# Substitutions in a minibinder against a GreA/GreB domain protein

The target is a transcription elongation factor GreA/GreB C-terminal domain-containing protein from the unclassified Parcubacteria group, and the sequence may cover just one domain. The site lies where a helix meets several loops. Nothing here is measured: every structure and outcome is a computed prediction.

Target sequence: MNKQKLLQYVIETLTQREKNAQQSLEAARQAAIEAPGAMQSHSDTTKWQMSRRAEAIERSLFETQRALNALKYLVDHPPTITKVSGHAIVEVENLDDGSMAKYFLLPAGGGDTYEVDGEKITVLNMGAPMARAFIGTIAGDEVEVKIQETTRRFSVVSVT

Starting binder, 64 residues: MVELTDEERKQLEALMDMVMAVNGIDYEDLTADKIVEFVEAMGYELTPRQEAALEELDERKRRQ

The predicted pose of the binder on its target:
């Protein structure tokens, strides 16, 4: 499995998200400037709402940029993998139904599934409940993950 | 006062950013324990100078 290639796909996803957010921010700022203005009270709510939207986009943009910085550092400084950790690809078996899945644990991003060499790999953010349960385990370990009212059981098949 | 090399400082700053992002917290809520736990979760290692710098972080916050 080529982790550097997979990391670049995640970085490309976040870079596109950054570009989209920058464009949305510019549009939101322009809309706030052009909203019907201060002489009549019926338009005050619209301009205020456009300003709040711009601030929300700014926060989202900042979070995306922080995520990109984290991943770029990881590209240049990959850790050594001895157990499930950040930067590890973990393959697990769901003990309830026998299905197999591969997860790539990262300190940023998450939720997307990528295909590399005909295999699907889902990125998990290290803060997610499933990732937290897997971290620190080794091949052969069994793990329980509680998601709301459901407990799922997994076997760690491989760590790379 | 702990003096970090440029490389030690750069790594610690990146780790602090990662911890804040993963936990959804800002600098005010950042603690040495969270950073150490994350370093272990990543499989990275801290130098003794970096460890000392983290202890100073918590001490400053306690004195507030």
């Amino acid at each position: 499995m080529n982790k550097q290639k997979l990391l670049q796909y995640v970085i490309e996803t976040l870079t596109q998200r950054e570009k989209n957010a920058q464009q949305s921010l510019e549009a939101a700022r322009q809309a706030a400037i052009e909203a019907p203005g201060a002489m009549q009270s019926h338009s005050d709510t619209t301009k205020w709402q456009m300003s709040r939207r711009a601030e929300a986009i700014e926060r989202s943009l900042f979070e995306t940029q922080r995520a990109l910085n984290a991943l770029k550092y990881l590209v240049d400084h990959p850790p050594t993998i001895t157990k499930v950790s950040g930067h590890a690809i973990v393959e697990v078996e769901n003990l309830d139904d026998g299905s197999m899945a591969k997860y790539f644990l990262l300190p940023a991003g998450g939720g997307d599934t990528y295909e590399v060499d005909g295999e699907k790999i889902t990125v998990l953010n290290m803060g997610a409940p499933m990732a937290r349960a897997f971290i620190g385990t080794i091949a052969g370990d069994e793990v329980e993950v509680k998601i709301q009212e459901t407990t799922r059981r997994f076997s760690v098949v491989s760590v790379t | 006062m702990v003096e970090l090399t440029d490389e030690e400082r750069k790594q610690l700053e990146a780790l602090m950013d990662m911890v804040m992002a993963v936990n959804g917290i800002d600098y005010e809520d950042l603690t040495a324990d969270k950073i150490v736990e994350f370093v272990e979760a990543m499989g990275y290692e801290l130098t003794p100078r970096q460890e000392a710098a983290l202890e100073e972080l918590d001490e400053r916050k306690r004195r507030q």

The target's helix presents Arg66, Ala67, Ala70, Tyr73 and Leu74. Nearby loops supply His77, Pro79, Lys83, Gly86, Pro107 and Met126, and another helix carries Arg132. The binder meets this surface with helix 1, helix 2 and the loop after helix 2. Each round modifies the parent, meaning the best design so far, and is compared with it. All substitutions are in the binder.

## Round 1: Ala14Gly/Glu40Asp

Ala14Gly/Glu40Asp ranks lower than the parent, here the starting design. Ala14 in helix 1 rests against target Tyr73, which glycine hardly reaches, while position 40 in helix 2 only grazes target Lys83 as either acid. Binder Ile25 gains a backbone hydrogen bond to target Arg66, and binder Asn23 loses its bond to target Arg132. Glycine's missing methyl and poor helix propensity are plausible causes, though Asp40 may contribute.

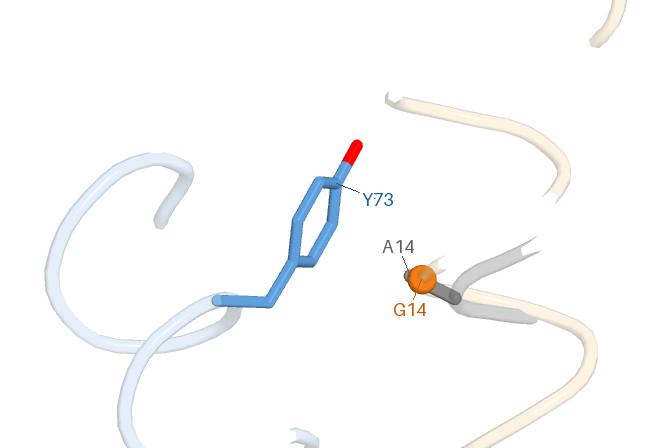
Ala14Gly beside target Tyr73, with the old side chain in gray, the new one in orange and target residues in blue. Throughout, dashed lines are the polar contacts of just the one model drawn; the discussion ignores those that don't recur across predictions.

## Round 2: Tyr44Phe

Tyr44Phe comes out about level in the prediction and is not kept. In the binder's loop, Tyr44 lies against target Pro79 and hydrogen-bonds to the backbone of His77. Phenylalanine gives up that bond but keeps the ring contact, suggesting the hydroxyl is dispensable. Binder Met18 shifts from target Tyr73 to Leu74, and the Asn23 bond is lost.

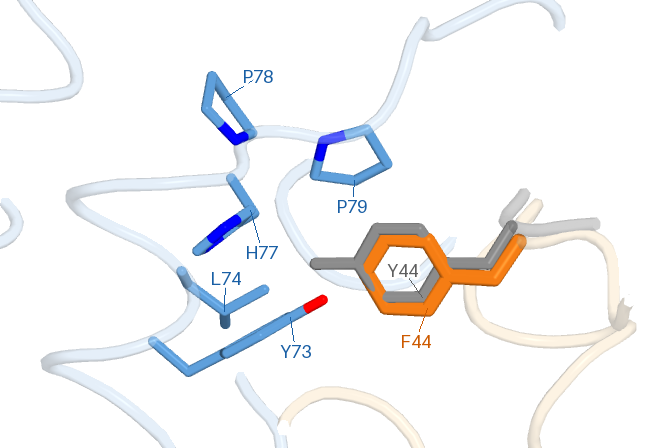
Tyr44Phe with target Tyr73, Leu74, His77, Pro78 and Pro79.

## Round 3: Val22Lys/Tyr44Lys

Val22Lys/Tyr44Lys is a far poorer predicted binder, with no reliable placement on the target. In the parent, Val22 in helix 1 sits against target Pro107 and Met126, and Tyr44 covers Pro79. Putting charges on both nonpolar patches probably costs hydration and packing, but the two effects cannot be separated.

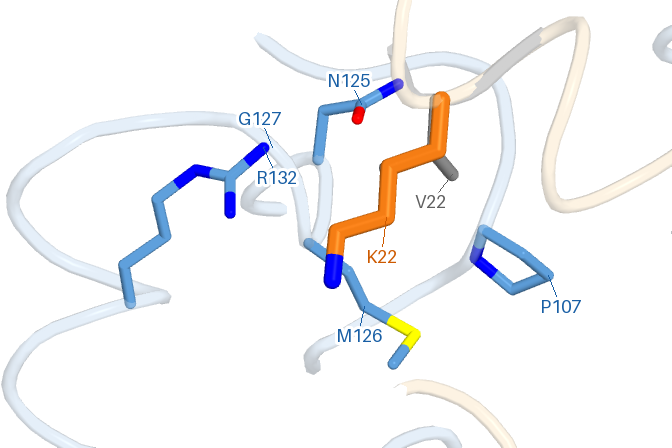
Val22Lys, laid onto the parent's pose, near target Pro107, Met126 and Arg132.

## Round 4: Met18Leu/Ala21Val

Met18Leu/Ala21Val ranks far lower, and its bound position is uncertain. Both residues belong to helix 1, where the parent's Met18 spans target Ala70, Tyr73 and Pro107, and Ala21 just brushes Arg66 and Pro107. Branched side chains on neighbouring turns might crowd the interface, but there are no dependable new contacts to check this against.

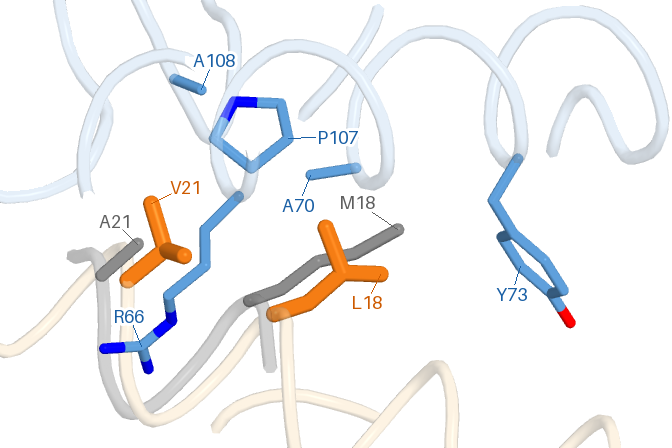
Met18Leu/Ala21Val with target Arg66, Ala70, Tyr73, Pro107 and Ala108.

## Round 5: Val22Asp/Tyr44Lys

Val22Asp/Tyr44Lys is expected to hurt severely, and again no trustworthy pose emerges. A carboxylate replaces the valine that meets target Pro107 and Met126, while lysine replaces the ring on Pro79. Either charge at position 22 gives the same result, so the shared Tyr44Lys could be enough to explain both rounds.

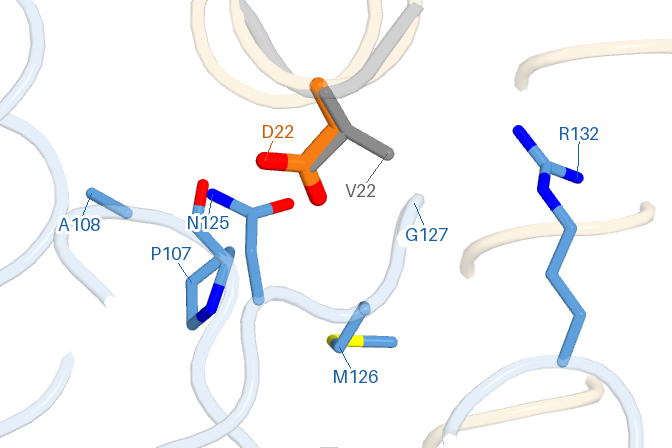
Val22Asp, laid onto the parent's pose, near target Pro107, Met126 and Arg132.

## Round 6: Met18Leu/Val22Leu

Met18Leu/Val22Leu comes out behind in the prediction. Leu18 holds target Ala70 and Tyr73 but loses Pro107, and Leu22 holds Pro107 but loses Met126. Binder Met42 picks up target Leu74, while the Asn23 bond to Arg132 disappears. Both positions remain hydrophobic, so shape is the likelier problem.

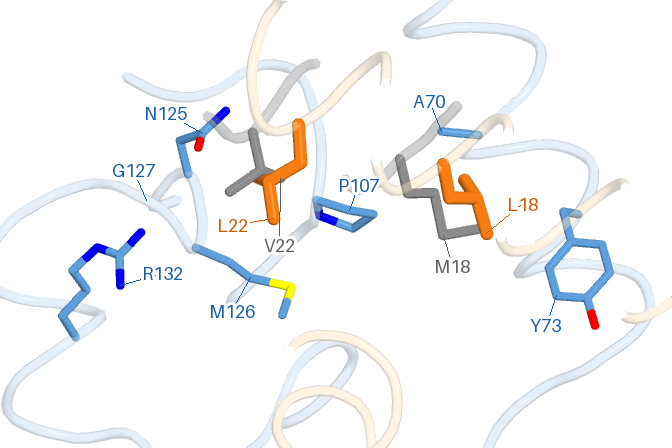
Met18Leu/Val22Leu with target Ala70, Tyr73, Pro107 and Met126.

## Round 7: Val22Ile/Tyr44Ile

Val22Ile/Tyr44Ile falls far behind, with no convincing docked arrangement. Isoleucine adds a carbon where Val22 meets target Pro107 and Met126, and replaces the flat ring on Pro79 with a shorter, branched group. Nonpolar character alone appears insufficient, although either substitution could be responsible.

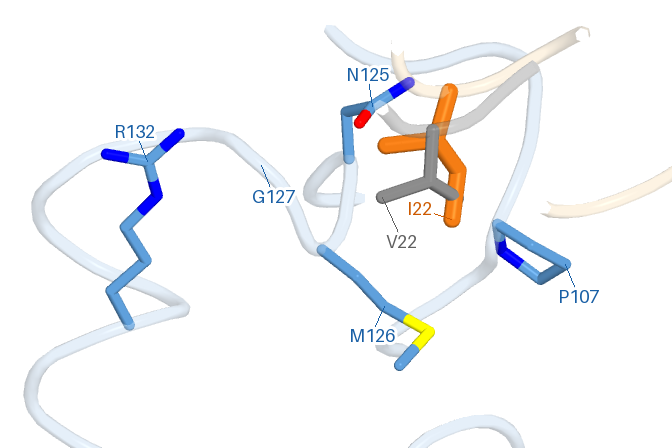
Val22Ile near target Pro107, Asn125, Met126, Gly127 and Arg132.

## Round 8: Ala14Met/Phe38Tyr

With Ala14Met/Phe38Tyr, predicted binding is much poorer and the pose is unresolved. Methionine is far longer than the alanine facing target Tyr73. In helix 2, tyrosine adds a hydroxyl to the ring that contacts target Pro107 and Met126. Either enlargement might not fit.

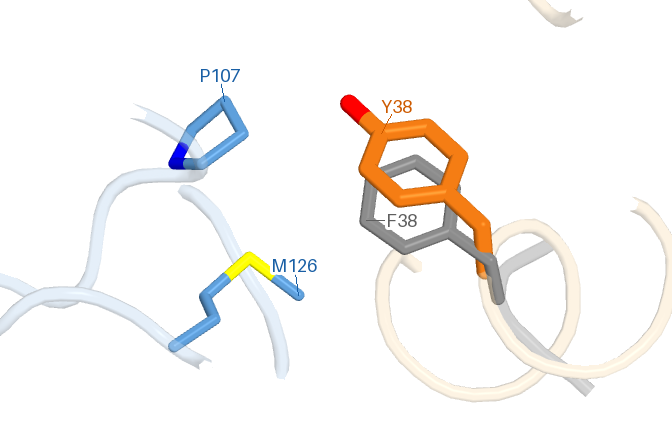
Phe38Tyr beside target Pro107 and Met126.

## Round 9: Asp17Glu/Val22Ser

Asp17Glu/Val22Ser leaves the ranking essentially unchanged, so the starting design remains the parent. In helix 1, Asp17 lies against target Arg66, and the longer glutamate adds a salt bridge to it. Ser22 loses target Met126 but keeps Pro107 and forms a backbone-to-backbone hydrogen bond with it. The gains may offset the loss; in this pairing, position 22 tolerates a small polar residue.

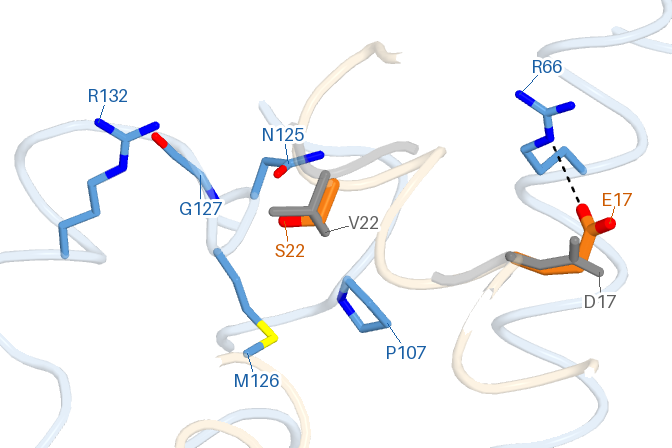
Asp17Glu/Val22Ser with target Arg66, Pro107, Met126 and Arg132.

## Round 10: Ala21Val

Ala21Val is a better predicted binder and becomes the parent. Where alanine scarcely reaches the target, valine nestles against Arg66, Ala67 and Ala108, probably filling spare room. Binder Asp17 gains a salt bridge to Arg66, although Asn23 loses its bond to Arg132. The result in round 4 therefore seems to stem from Met18Leu or from the combination.

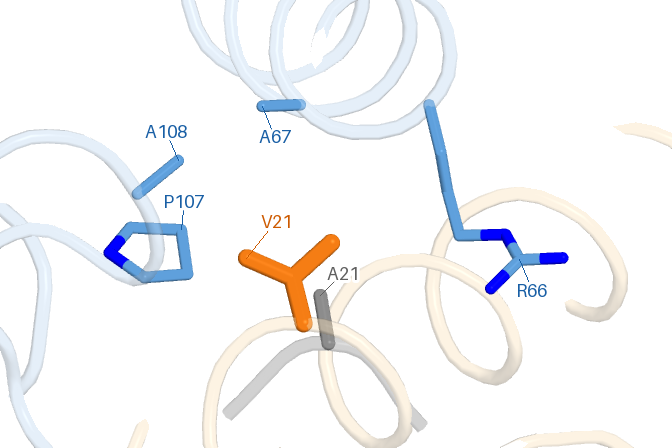
Ala21Val with target Arg66, Ala67, Pro107 and Ala108.

## Round 11: Gln11Arg

Gln11Arg is expected to hurt. Gln11, early in helix 1, leans on target Tyr73, whereas arginine makes only a glancing contact. Binder Asp17 also stops packing against target Arg66. The longer, charged side chain apparently gains nothing to make up for these losses.

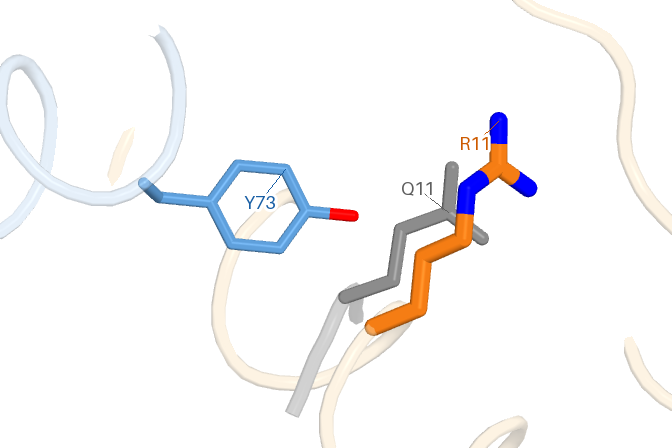
Gln11Arg beside target Tyr73.

## Round 12: Gln11Arg/Ala41Ile

Gln11Arg/Ala41Ile ranks much lower, even though Arg11 now both contacts and hydrogen-bonds to target Tyr73. In helix 2, Ile41 reaches target Ser85 and Ile135 but loses alanine's backbone-to-backbone hydrogen bond with Gly86. Binder Val21 lets go of target Ala67, and binder Phe38 of Pro107. The drop exceeds that of Gln11Arg alone, suggesting that bulk at position 41 obstructs a close backbone approach.

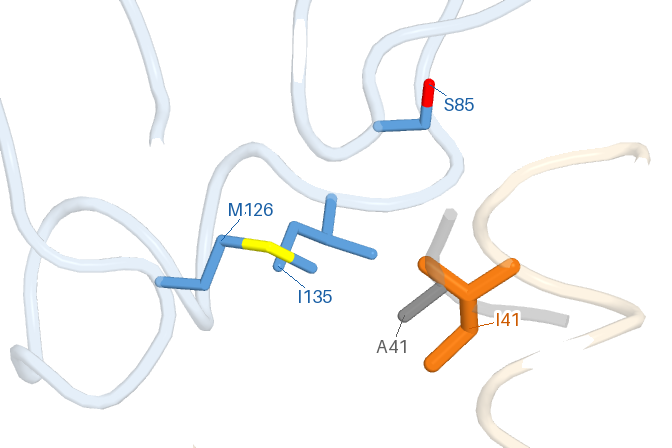
Ala41Ile with target Ser85, Met126 and Ile135.

## Round 13: Met42Val

Met42Val comes out far behind in the prediction. Met42 extends from helix 2 to target Gly86 and Met126, while valine only skims these residues, Pro79 and Ser85. Binder Phe38 also loses target Pro107. New contacts from binder Met18 to Leu74 and Tyr44 to Tyr73 do not compensate, so valine is probably too short.

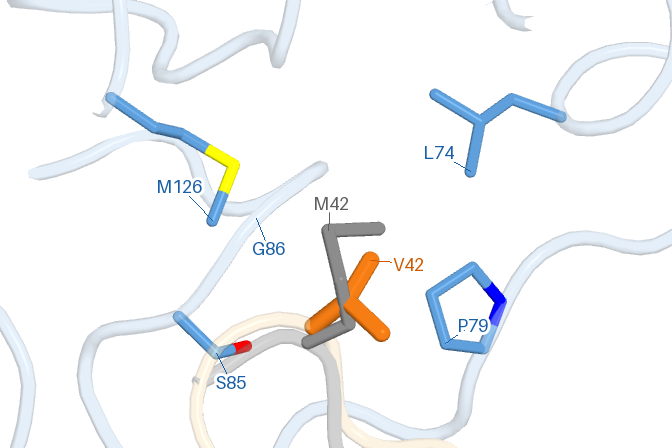
Met42Val with target Leu74, Pro79, Ser85, Gly86 and Met126.

## Round 14: Asp17Gln/Gly43Asp

Asp17Gln/Gly43Asp is a poorer predicted binder. Neutral Gln17 stays against target Arg66 but cannot make the salt bridge. In the loop, Gly43 lightly touches target Pro79 and Ser85, and aspartate instead hydrogen-bonds to Thr82. The cost could be the unreplaced polar link to Arg66 or the loss of glycine's backbone freedom.

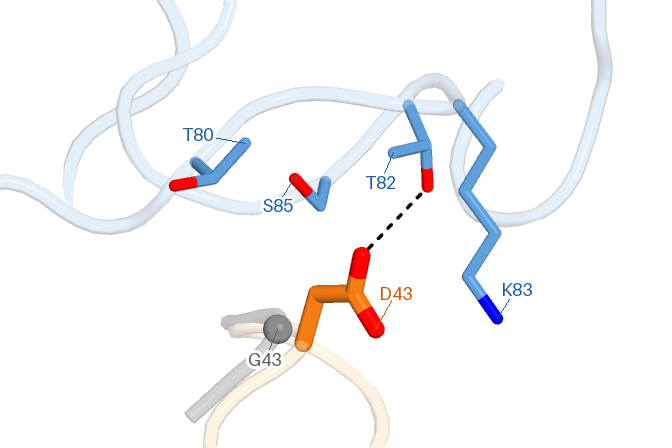
Gly43Asp with target Thr80, Thr82, Lys83 and Ser85.

## Round 15: Met42Leu

Met42Leu ranks lower. Leucine retains target Gly86 and Met126 and adds Leu74, while binder Met18 gains Leu74 and binder Tyr44 gains Tyr73. These contacts do not explain the decline. Taken with the larger drop for valine, it suggests a preference for methionine's long, flexible chain.

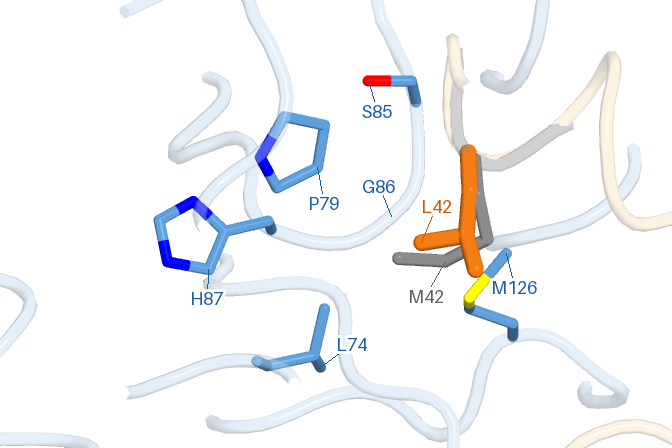
Met42Leu with target Leu74, Pro79, Gly86 and Met126.

## Round 16: Met18Leu/Met20Phe

Met18Leu/Met20Phe is predicted to weaken binding. Leu18 keeps target Ala70 and Pro107 and adds Tyr73, and Phe20 in helix 1 lies on Arg66 as methionine does. Binder Tyr44 gains target Tyr73 and Leu74, but Gln11, Asp17 and Phe38 lose their packing on Tyr73, Arg66 and Pro107, respectively. Every variant with Met18Leu so far ranks lower, though it never appears alone.

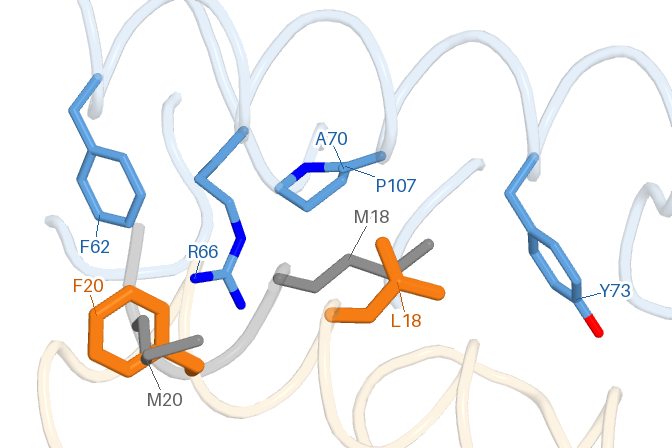
Met18Leu/Met20Phe with target Phe62, Arg66, Ala70, Tyr73 and Pro107.

## Round 17: Asp17Asn/Phe38Glu

Asp17Asn/Phe38Glu comes out ahead in the prediction, and both substitutions are carried forward. Asn17 trades the salt bridge and packing with target Arg66 for hydrogen bonds to that residue, including its backbone. Unlike aspartate, the amide can donate as well as accept. Glu38 abandons the ring's contacts with target Pro107 and Met126 for a salt bridge to Arg132.

Binder Asn23 regains its bond to Arg132, and Tyr44 settles onto Tyr73 and Leu74. Meanwhile, binder Gln11, Val21 and Met42 lose target Tyr73, Ala108 and Gly86, respectively. Better polar pairing with the arginines may explain the gain, but neither substitution can be credited separately.

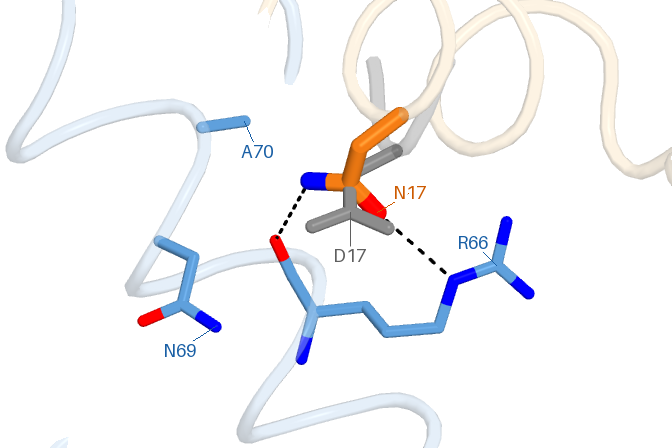
Asp17Asn with target Arg66, Asn69 and Ala70.

## Round 18: Ile35Val/Tyr44Phe

Ile35Val/Tyr44Phe is expected to help and becomes the new parent. Position 35 in helix 2 has no persistent target contact before or after. Phe44 drops the hydrogen bond to the backbone of target His77 but stays against Tyr73, Leu74 and Pro79, a largely nonpolar setting suited to a plain ring. Binder Glu40 gains a salt bridge to target Lys83. Since Tyr44Phe alone is neutral in round 2, the benefit may come from its changed surroundings or indirectly from Val35.

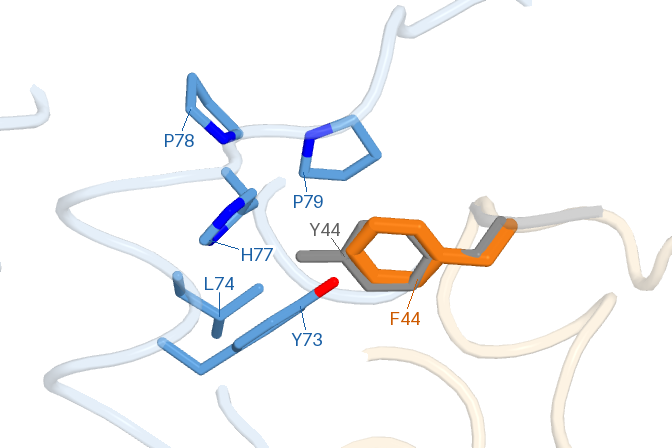
Tyr44Phe with target Tyr73, Leu74, His77, Pro78 and Pro79.

## Round 19: Met18Asn

Met18Asn ranks lower and is not kept. The parent's Met18 covers target Ala70, Tyr73 and Leu74, whereas asparagine reaches only Ala70. The salt bridge from binder Glu40 to target Lys83 also disappears. A short polar amide seems poorly matched to this hydrophobic stretch of helix.

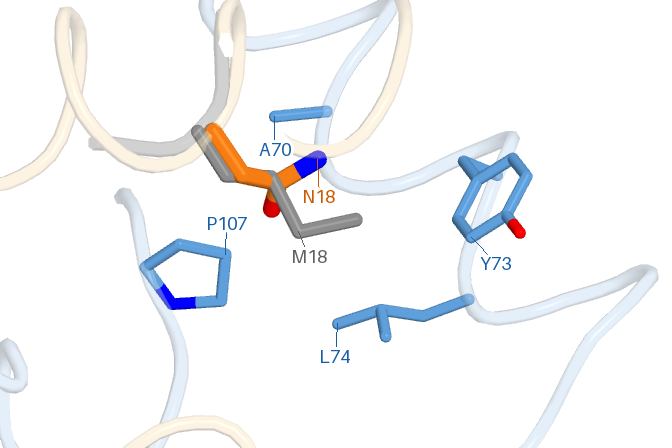
Met18Asn with target Ala70, Tyr73, Leu74 and Pro107.

## The resulting design

The best design comes from round 18 and carries Asp17Asn/Ala21Val/Ile35Val/Phe38Glu/Tyr44Phe. It ranks far higher than the start, and its interface is predicted with confidence.

Final sequence: MVELTDEERKQLEALMNMVMVVNGIDYEDLTADKVVEEVEAMGFELTPRQEAALEELDERKRRQ

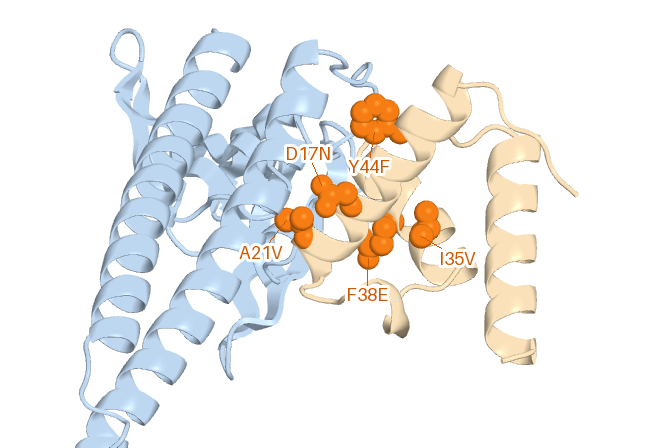
The whole final complex, with the target in pale blue, the binder in pale orange and side chains that differ from the start as orange spheres.

## What this target wants from a binder

The predictions favor a closely fitted nonpolar centre. Binder Met18 and an aromatic ring at 44 cover target Tyr73 and Leu74, with the ring extending to Pro79. Binder Met42 and Val22 meet target Met126, and Val22 also touches Pro107, although serine is tolerated there alongside Glu17. Valine at 21, against target Arg66 and Ala67, is the only gain traced to a single substitution. Alanine is favored at 14, against Tyr73, and at 41, where the backbone bonds to Gly86.

Around this centre, the predictions favor polar partners for the target's basic residues: Asn17 for Arg66, which binder Met20 also contacts, Glu38 and Asn23 for Arg132, and Glu40 for Lys83. These preferences rest on paired substitutions and modelled contacts, so their individual value is less certain.

The predictions disfavor valine or leucine at 42, asparagine at 18, arginine at 11 and probably bulk at 41. Variants with leucine at 18, glycine or methionine at 14, charged or larger residues at 22, or no ring at 44 also rank lower, always in combination with another change. Matching side-chain shape appears to matter more than simply adding contacts.